Side-chain swaps in an antibody Fv against LSm8

The binder covered a surface made mostly of β-strands on the U6 snRNA-associated Sm-like protein LSm8 from Neocallimastigaceae, where leucine and isoleucine side chains lay among acidic and basic residues. All structures and binding effects described here were computed, and none was tested by experiment.

Target sequence: MANLQDYVDQHISVITNDGRVIIGVLKGYDQATNIILEHSVERIFRPTEGVESSELGLHIIRGDNIAIVGQIDVEEDESIDWSLVQANPILPVNYNLK

Starting Fv: VH: EVQLQQSGPELVKPGASVKISCKTSGYTSTSYKMYWVKQSLGKSLEWIGGNFVDLGVLTYKQFFKGKATLTVDKSSSTAYMELRSLTSEDSAVYYCARWDFTDSIDYFFWGQGTSVTVSS VL: DIVMTQSQKFMSTSVGDRVSVTCKSSQNIYNDLAWYQQKPGQSPKALIYSASNRYSGVPDHFTGSGSGTDFTLTISNVQSADLAEYFCQQYFNAPLTFGGGTKLEIK

The predicted pose of the binder on its target:
């Protein structure tokens, strides 16, 4: 997560260490890399059903729970019919890997 | 030890304004996430809003927009809430609270409360 | 806004009993829930964070459990000093909303 400043006011995707996928507009961050998202939505992946979206609104993600942050291509993201996407949920990060 | 010291009780007339201070002392994380809570007699706690200075966000519960104004003087570690156009429905105890998190622990520190009485 | 519901406003118990205070959220908040004790004339005191983790100095007869939408604060071996009101608070999303409270009365 070098240089979160470039992501401020951008639509980002966050994958948490416990496997959640959260989409939102990055409004701020602090020195510990805690972030706050506006208009955030959690995407819940299910193997036999389409993606469920849960609106979170104004949501803080703890820096120690962030695995991946990436900027979203909003045009491409909006072109996907998430109700047709079936996939396994992301498993929690395993800290025991060698 | 972290302590939040609020300003003293207020007895005010309808239509007036009041500004409550909340000073943090003791060593804490660099996080500065302050929020305010209203507790009317015999009622639950109501979240008024938060000034999360270190995250660059100021937010209010919709009902309190226009009623409350939250500010922070970070150099003195003092948060403020101004309540305007007071009515008897604003009579309550008001708390400041600080939300800090360190090493995956969520700390919630509370001030002692400031009683505001709006009398006719 | 996330609505937090404590269905029992009053509970009556005796010293030595086991009592459970319940709290339900209107949506999944995972484990982002705190429990508070408030004695008359005092500010709320945090007992539990992350649904089940006791703060240092909180007596071990307070136990938090649950996740998702259903949460419980269990007070085992109730003592007279436990006379208080108990609140849950979610800190999953702003506004950080509270349950209506449960007053514990001790016979």
């Amino acid at each position: 997560m070098a240089n979160l400043q470039d992501y401020v006011d951008q639509h980002i995707s966050v994958i948490t260490n416990d496997g959640r996928v959260i989409i939102g507009v990055l409004k701020g961050y602090d020195q510990a890399t805690n972030i706050i998202l506006e208009h955030s939505v959690e995407r819940i992946f299910r193997p036999t059903e389409g993606v469920e979206s849960s609106e979170l609104g104004l949501h803080i993600i703890r820096g120690d729970n962030i695995a991946i942050v990436g900027q979203i291509d909003v045009e491409e993201d909006e072109s996907i019919d998430w109700s047709l996407v079936q996939a396994n949920p992301i498993l929690p990060v395993n800290y025991n890997l060698k | 030890e972290v302590q939040l010291q609020q300003s003293g009780p207020e007895l005010v007339k309808p239509g007036a304004s009041v500004k409550i201070s909340c000073k943090t002392s003791g060593y804490t994380s660099t996080s500065y996430k302050m929020y305010w809570v209203k507790q009317s007699l015999g009622k639950s706690l109501e979240w008024i809003g938060g000034n999360f200075v270190d995250l660059g966000v100021l937010t209010y519960k919709q009902f309190f927009k226009g009623k409350a104004t939250l500010t922070v003087d970070k150099s003195s570690s003092t948060a403020y809430m101004e309540l305007r156009s007071l009515t008897s429905e604003d009579s309550a105890v008001y708390y400041c609270a600080r939300w800090d998190f360190t090493d995956s622990i969520d700390y919630f520190f509370w001030g002692q409360g400031t009683s505001v009485t709006v009398s006719s | 806004d996330i609505v937090m519901t404590q269905s029992q406003k009053f509970m009556s118990t005796s010293v030595g009993d086991r009592v459970s205070v319940t709290c339900k959220s209107s949506q999944n908040i995972y484990n982002d829930l705190a429990w508070y004790q408030q004695k008359p004339g005092q500010s709320p005191k945090a007992l539990i964070y992350s649904a089940s983790n006791r703060y240092s100095g909180v007596p071990d007869h307070f136990t938090g459990s649950g996740s998702g939408t259903d949460f419980t604060l269990t007070i085992s071996n109730v003592q007279s000093a436990d006379l208080a009101e108990y609140f849950c608070q979610q800190y999953f999303n702003a506004p950080l909303t509270f349950g209506g409270g449960t007053k514990l009365e001790i016979k």

HC and LC mark the binder's heavy and light chains, each numbered sequentially. At the start, CDR-H2 lay against target Tyr29, Asp30, Ile36 and Ile60, CDR-H3 reached target Arg62 and Asp64, CDR-L1 met target Arg20 and Glu42, and CDR-L3 ran along target Leu56 to His59. Each mutant was built from and compared with the incumbent, the best design so far.

Mutant 1. HC p.Leu55Phe was paired with LC p.Phe92Tyr. The CDR-H2 leucine had rested on target Tyr29, Asp30, Asn34, Ile36 and Ile60, and the CDR-L3 phenylalanine on target Leu56 and His59, with a backbone hydrogen bond to the latter. Predicted binding was about the same, and the incumbent stayed. HC Phe55 also reached target Gly28 and Ile35, and LC Tyr92 added a hydrogen bond to target Glu42, but these contacts brought no evident net benefit.

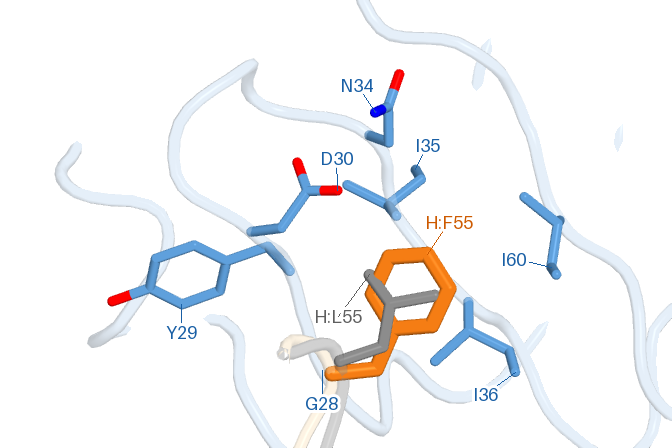
HC p.Leu55Phe, with the old side chain in gray, the new one in orange, and target residues including Tyr29, Asp30 and Ile36 in blue. Dashes in these pictures mark polar contacts in a single prediction; the description keeps to bonds found in a majority of the models.

Mutant 2. HC p.Ser104Asp replaced a CDR-H3 serine that had hydrogen-bonded to target Asp64. The mutant was a far poorer predicted binder and was dropped. It could not be placed reliably on the target, so its contacts were unknown. Putting a carboxylate beside target Asp64 may have turned a hydrogen bond into repulsion.

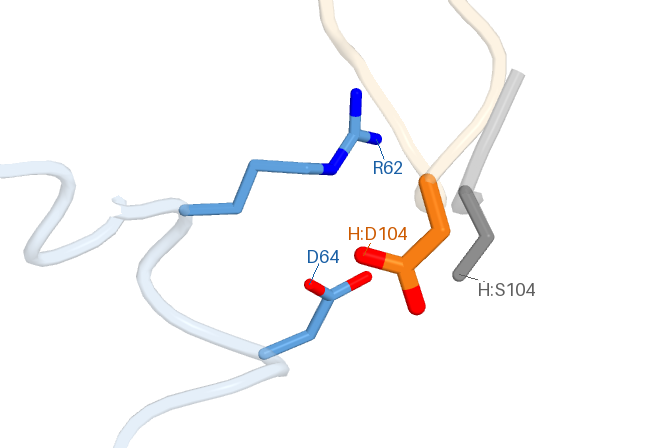
HC p.Ser104Asp laid onto the incumbent's pose, beside target Arg62 and Asp64.

Mutant 3. LC p.Phe92Gln removed the ring that lay against target Leu56 and His59. This gave a far better predicted binder, which became the incumbent. The glutamine kept the backbone hydrogen bond to target His59 without the ring's packing, and HC Phe52 gained contact with target Ile36. A slimmer, polar side chain probably suited this spot and may have let the Fv settle differently.

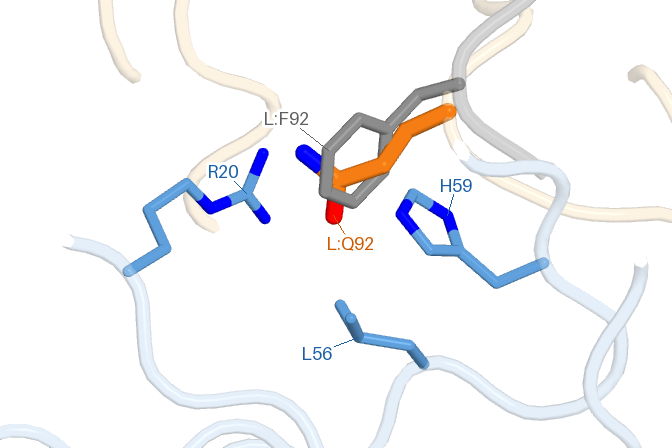
LC p.Phe92Gln with target Arg20, Leu56 and His59.

Mutant 4. LC p.Tyr30Arg came with LC p.Gln92Met. The CDR-L1 tyrosine had touched target Arg20 and hydrogen-bonded to target Glu42, while the glutamine's backbone bonded to target His59. The pair made a poorer predicted binder and was set aside. LC Arg30 formed a salt bridge with target Asp18 but sat near the like charge of target Arg20. LC Met92 leaned on target His59 and bonded backbone to backbone with target Ile60. Losing the glutamine's amide may have been costly, though neither swap was isolated.

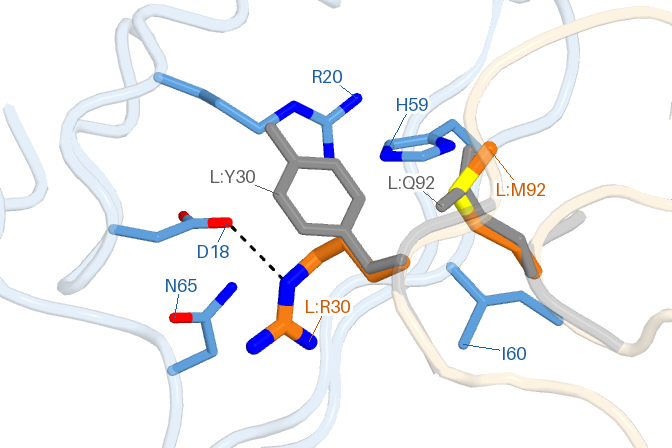
LC p.Tyr30Arg and LC p.Gln92Met, with the old binder laid onto the new pose, near target Asp18, Arg20, His59 and Ile60.

Mutant 5. HC p.Lys33His was combined with LC p.Tyr30Glu. The CDR-H1 lysine, originally salt-bridged to target Asp30, now only grazed it, and the tyrosine still met target Arg20 and Glu42. A far poorer predicted binder resulted, and neither swap was kept. HC His33 found no steady partner. LC Glu30 paired with target Arg20 and hydrogen-bonded to target Asn65, but lay close to acidic target Asp18. That repulsion may have contributed, along with lost CDR-H2 packing against target Asn34 and Ile36.

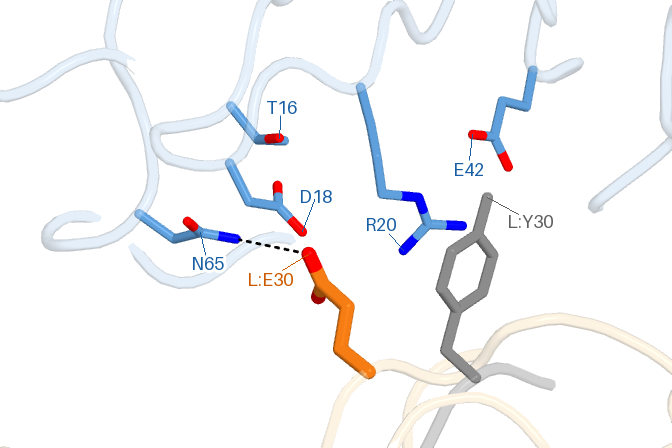
LC p.Tyr30Glu among target Asp18, Arg20, Glu42 and Asn65.

Mutant 6. HC p.Asp103Trp and HC p.Asp106Ser replaced two CDR-H3 aspartates, the first brushing target Arg62 and the second forming a salt bridge with it. The mutant was a much poorer predicted binder, so the incumbent stood. No trustworthy pose emerged. Loss of negative charge near target Arg62 was a plausible cause, as was the bulk of the tryptophan.

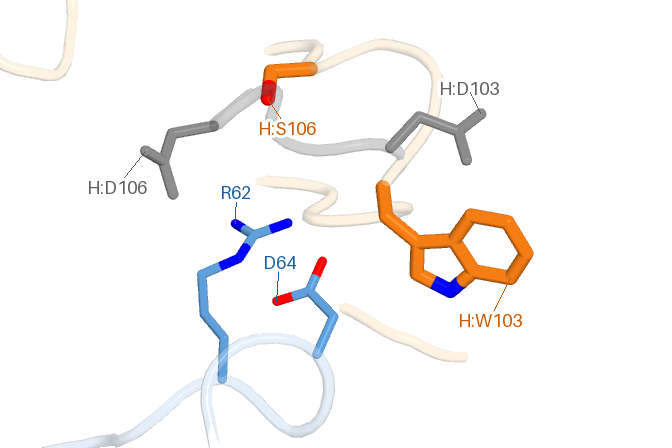
HC p.Asp106Ser and HC p.Asp103Trp laid onto the incumbent's pose, with target Arg62 and Asp64.

Mutant 7. HC p.Lys33Leu was joined by LC p.Pro95Leu. The lysine had only marginal contact with target Asp30, and the CDR-L3 proline had no steady partner. Together they made a better predicted binder, the new incumbent. LC Leu95 packed against target Leu58, which HC Thr59 released, while HC Leu33 made no steady contact. HC Ser31 gained a hydrogen bond to target Asn34, the backbones of HC Phe101 and Asp103 bonded to target Arg62, and HC Asp54 no longer pressed its charge near target Asp30. The gain may have come from the new nonpolar contact or from this wider adjustment.

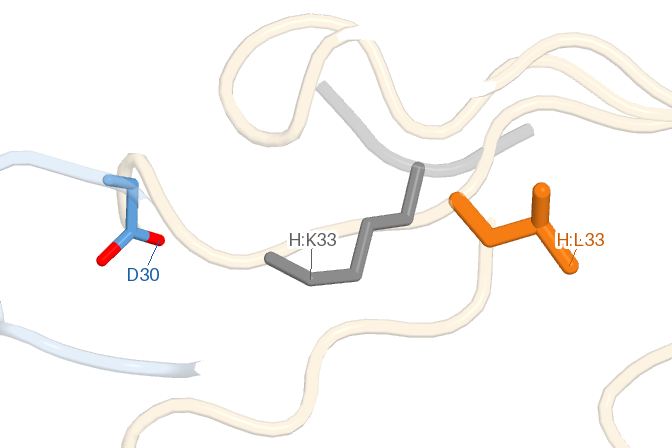
HC p.Lys33Leu with target Asp30.

Mutant 8. HC p.Thr30Arg in CDR-H1 and HC p.Trp99Val in CDR-H3 changed residues that lightly touched target Asp30 and Ile60, respectively. This was a poorer predicted binder and went no further. Neither new side chain held a steady contact. HC Leu33 took over from HC Phe52 on target Ile60, and HC Ser31 lost its bond to target Asn34. The tryptophan may have supported neighboring loops, although the arginine could also have been responsible.

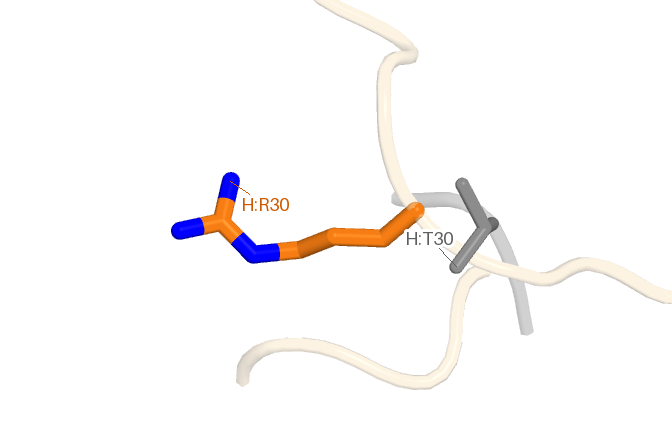
HC p.Thr30Arg, with no target residue near enough to be drawn.

Mutant 9. HC p.Asp54Ile accompanied LC p.Asn93Glu. The CDR-H2 aspartate had skimmed target Tyr29 and Asp30, and the CDR-L3 asparagine target Leu56 to Leu58. The incumbent stayed, as the mutant was a poorer predicted binder. HC Ile54 had no steady contact, while LC Glu93 lay against target Leu56 and Gly57. LC Tyr30 lost its hold on target Ser54 and Leu56, suggesting that the new packing came at a neighbor's expense.

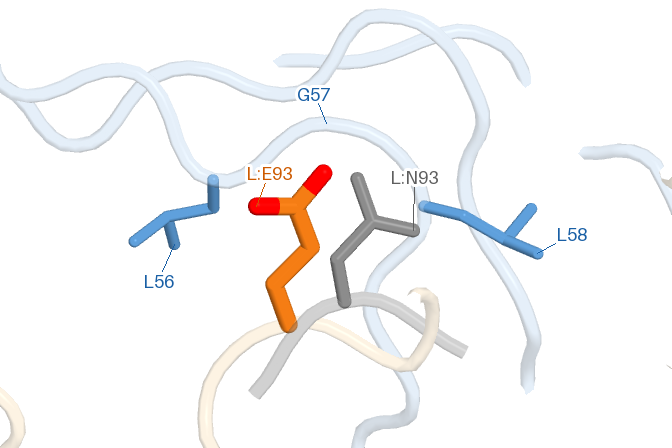
LC p.Asn93Glu alongside target Leu56, Gly57 and Leu58.

Mutant 10. HC p.Phe101Tyr was made with LC p.Leu95Met. The CDR-H3 phenylalanine had covered target Asn34 and Ile60 and bonded through its backbone to target Arg62, while the leucine touched target Leu58. The result was a comparable predicted binder and was not adopted. HC Tyr101 kept the same contacts, and LC Met95 only grazed target Leu58. The added hydroxyl apparently found nothing useful to do.

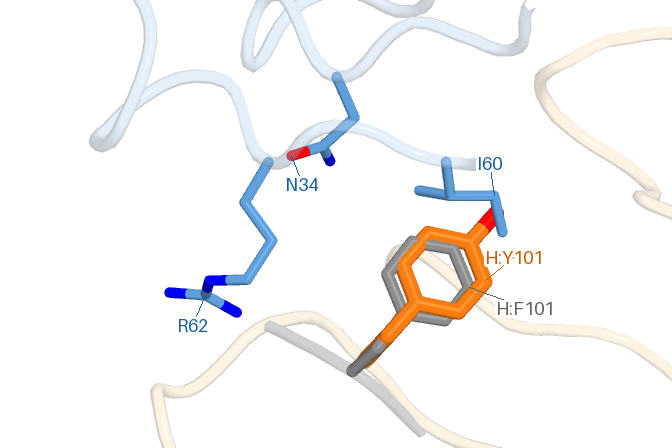
HC p.Phe101Tyr with target Asn34, Ile60 and Arg62.

Mutant 11. HC p.Leu55Tyr was paired with LC p.Tyr30Arg. The leucine had lain on target Tyr29, Asp30, Asn34 and Ile36, and the tyrosine had touched target Leu56 and hydrogen-bonded to target Glu42 and Ser54. A better predicted binder emerged and became the incumbent. HC Tyr55 kept the leucine's contacts, reached target Gly28 and hydrogen-bonded to target Asp30. LC Arg30 again bridged to target Asp18 while lying against target Arg20. Elsewhere, LC Asn93 bonded to the backbone of target Leu58, and LC Leu95 lost its packing there. Since the same arginine appeared in mutant 4, the companion swap or the changed background probably made the difference.

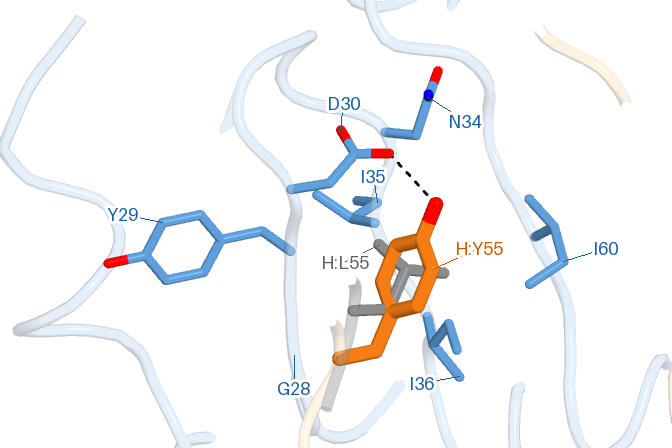
HC p.Leu55Tyr against target Gly28, Tyr29, Asp30, Asn34 and Ile36.

Mutant 12. HC p.Asp54Ile was tried with LC p.Gln92Asn. The aspartate had brushed target Tyr29, and the glutamine had touched target Leu56 and bonded through its backbone to target His59. Predicted binding hardly moved, leaving the incumbent in place. HC Ile54 packed against target Asp30, and LC Asn92 kept the backbone bond but lost target Leu56. The shorter amide seemed tolerable, at least in this pairing.

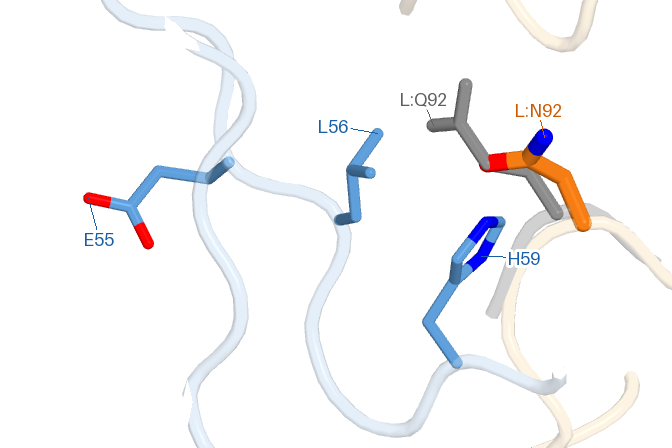
LC p.Gln92Asn near target Glu55, Leu56 and His59.

Mutant 13. HC p.Tyr55Trp and LC p.Arg30Lys replaced the tyrosine bonded to target Asp30 and the arginine paired with target Asp18. They yielded a poorer predicted binder and were discarded. HC Trp55 lost target Asn34 and bonded to the backbone of target Tyr29 instead of to Asp30. LC Lys30 moved its salt bridge to target Glu42. The original partners may have been preferable, but the two effects could not be separated.

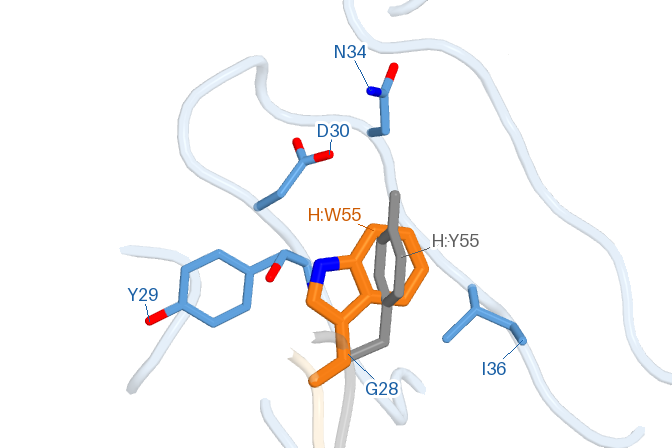
HC p.Tyr55Trp with target Gly28, Tyr29, Asp30, Asn34 and Ile36.

Mutant 14. LC p.Gln92Tyr changed only the glutamine that met target Leu56 and His59. The mutant was a poorer predicted binder, so glutamine stayed. Tyrosine preserved both contacts, but neighboring LC Asn93 left target Gly57 and shifted its hydrogen bond from the backbone of target Leu58 to that of Leu56. Together with mutant 3, this suggested that a ring here seated CDR-L3 less favorably.

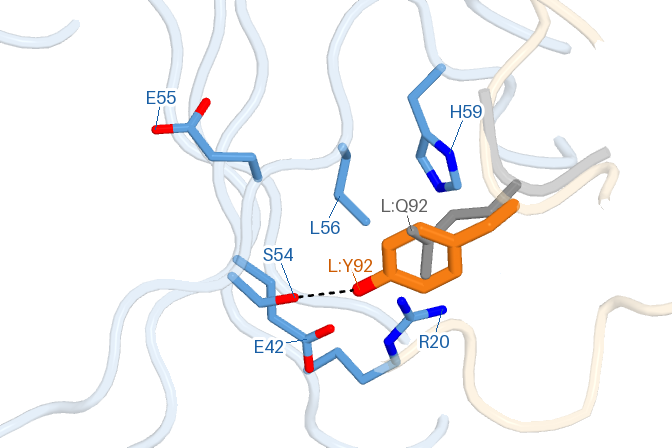
LC p.Gln92Tyr among target Arg20, Glu42, Leu56 and His59.

Mutant 15. HC p.Ser104Thr came with LC p.Asp32Asn in CDR-L1. The old residues had faint contact with target Arg62 and His59, respectively. Neither a better nor a poorer predicted binder resulted, and the incumbent remained. HC Thr104 still grazed target Arg62, and LC Asn32 had no steady contact. Unlike the aspartate of mutant 2, threonine kept a small, neutral hydroxyl side chain, which may explain the tolerance.

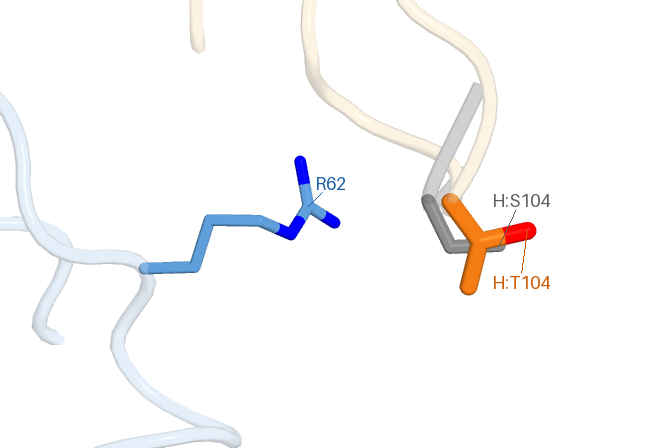
HC p.Ser104Thr beside target Arg62.

Mutant 16. HC p.Phe52Leu was combined with LC p.Asn28Ser. The CDR-H2 phenylalanine had rested on target Ile36, and the CDR-L1 asparagine had just reached target Ser54. This made a poorer predicted binder and was not kept. HC Leu52 scarcely met target Ile36, and LC Ser28 had no steady partner. Reduced hydrophobic packing was a likely cause, though the serine may have contributed.

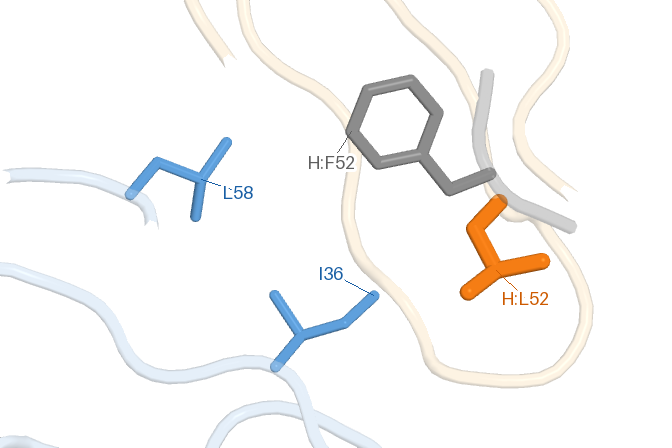
HC p.Phe52Leu with target Ile36 and Leu58.

The best design overall was mutant 11, a far better predicted binder than the starting Fv, with a confidently modeled interface. It carried HC p.Lys33Leu, HC p.Leu55Tyr, LC p.Tyr30Arg, LC p.Phe92Gln and LC p.Pro95Leu.

Final Fv: VH: EVQLQQSGPELVKPGASVKISCKTSGYTSTSYLMYWVKQSLGKSLEWIGGNFVDYGVLTYKQFFKGKATLTVDKSSSTAYMELRSLTSEDSAVYYCARWDFTDSIDYFFWGQGTSVTVSS VL: DIVMTQSQKFMSTSVGDRVSVTCKSSQNIRNDLAWYQQKPGQSPKALIYSASNRYSGVPDHFTGSGSGTDFTLTISNVQSADLAEYFCQQYQNALLTFGGGTKLEIK

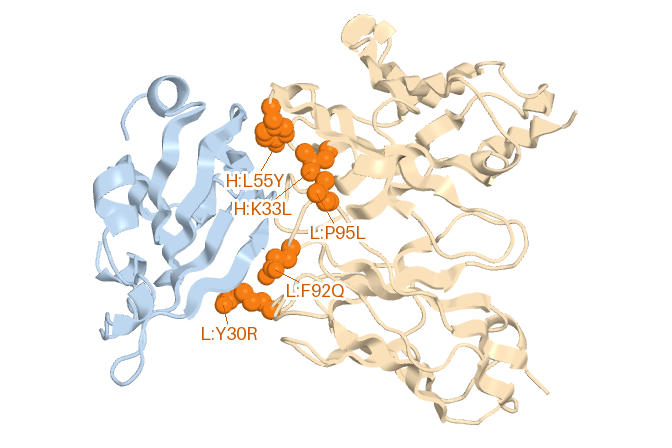
The final complex, with the target in pale blue, the binder in pale orange, and side chains that differ from the start as orange spheres.

The predictions favored nonpolar cover for target Ile36 and Ile60, supplied by HC Phe52 and Val57 on the former and HC Leu33, Trp99 and Phe101 on the latter. They also favored HC Tyr55, which combined packing with a hydrogen bond to target Asp30, together with LC Arg30 facing target Asp18. CDR-L3 held target Leu58 and His59 through hydrogen bonds involving backbone atoms, made by LC Gln92, Asn93 and Ala94. The clearest single preference was for glutamine over an aromatic ring at LC 92.

The predictions went strongly against aspartate at HC 104, where serine or threonine appeared suitable. Paired swaps argued, less directly, against removing the CDR-H3 aspartates, shrinking HC Phe52 or Trp99, enlarging HC Tyr55 to tryptophan, or placing glutamate at LC 30 or LC 93.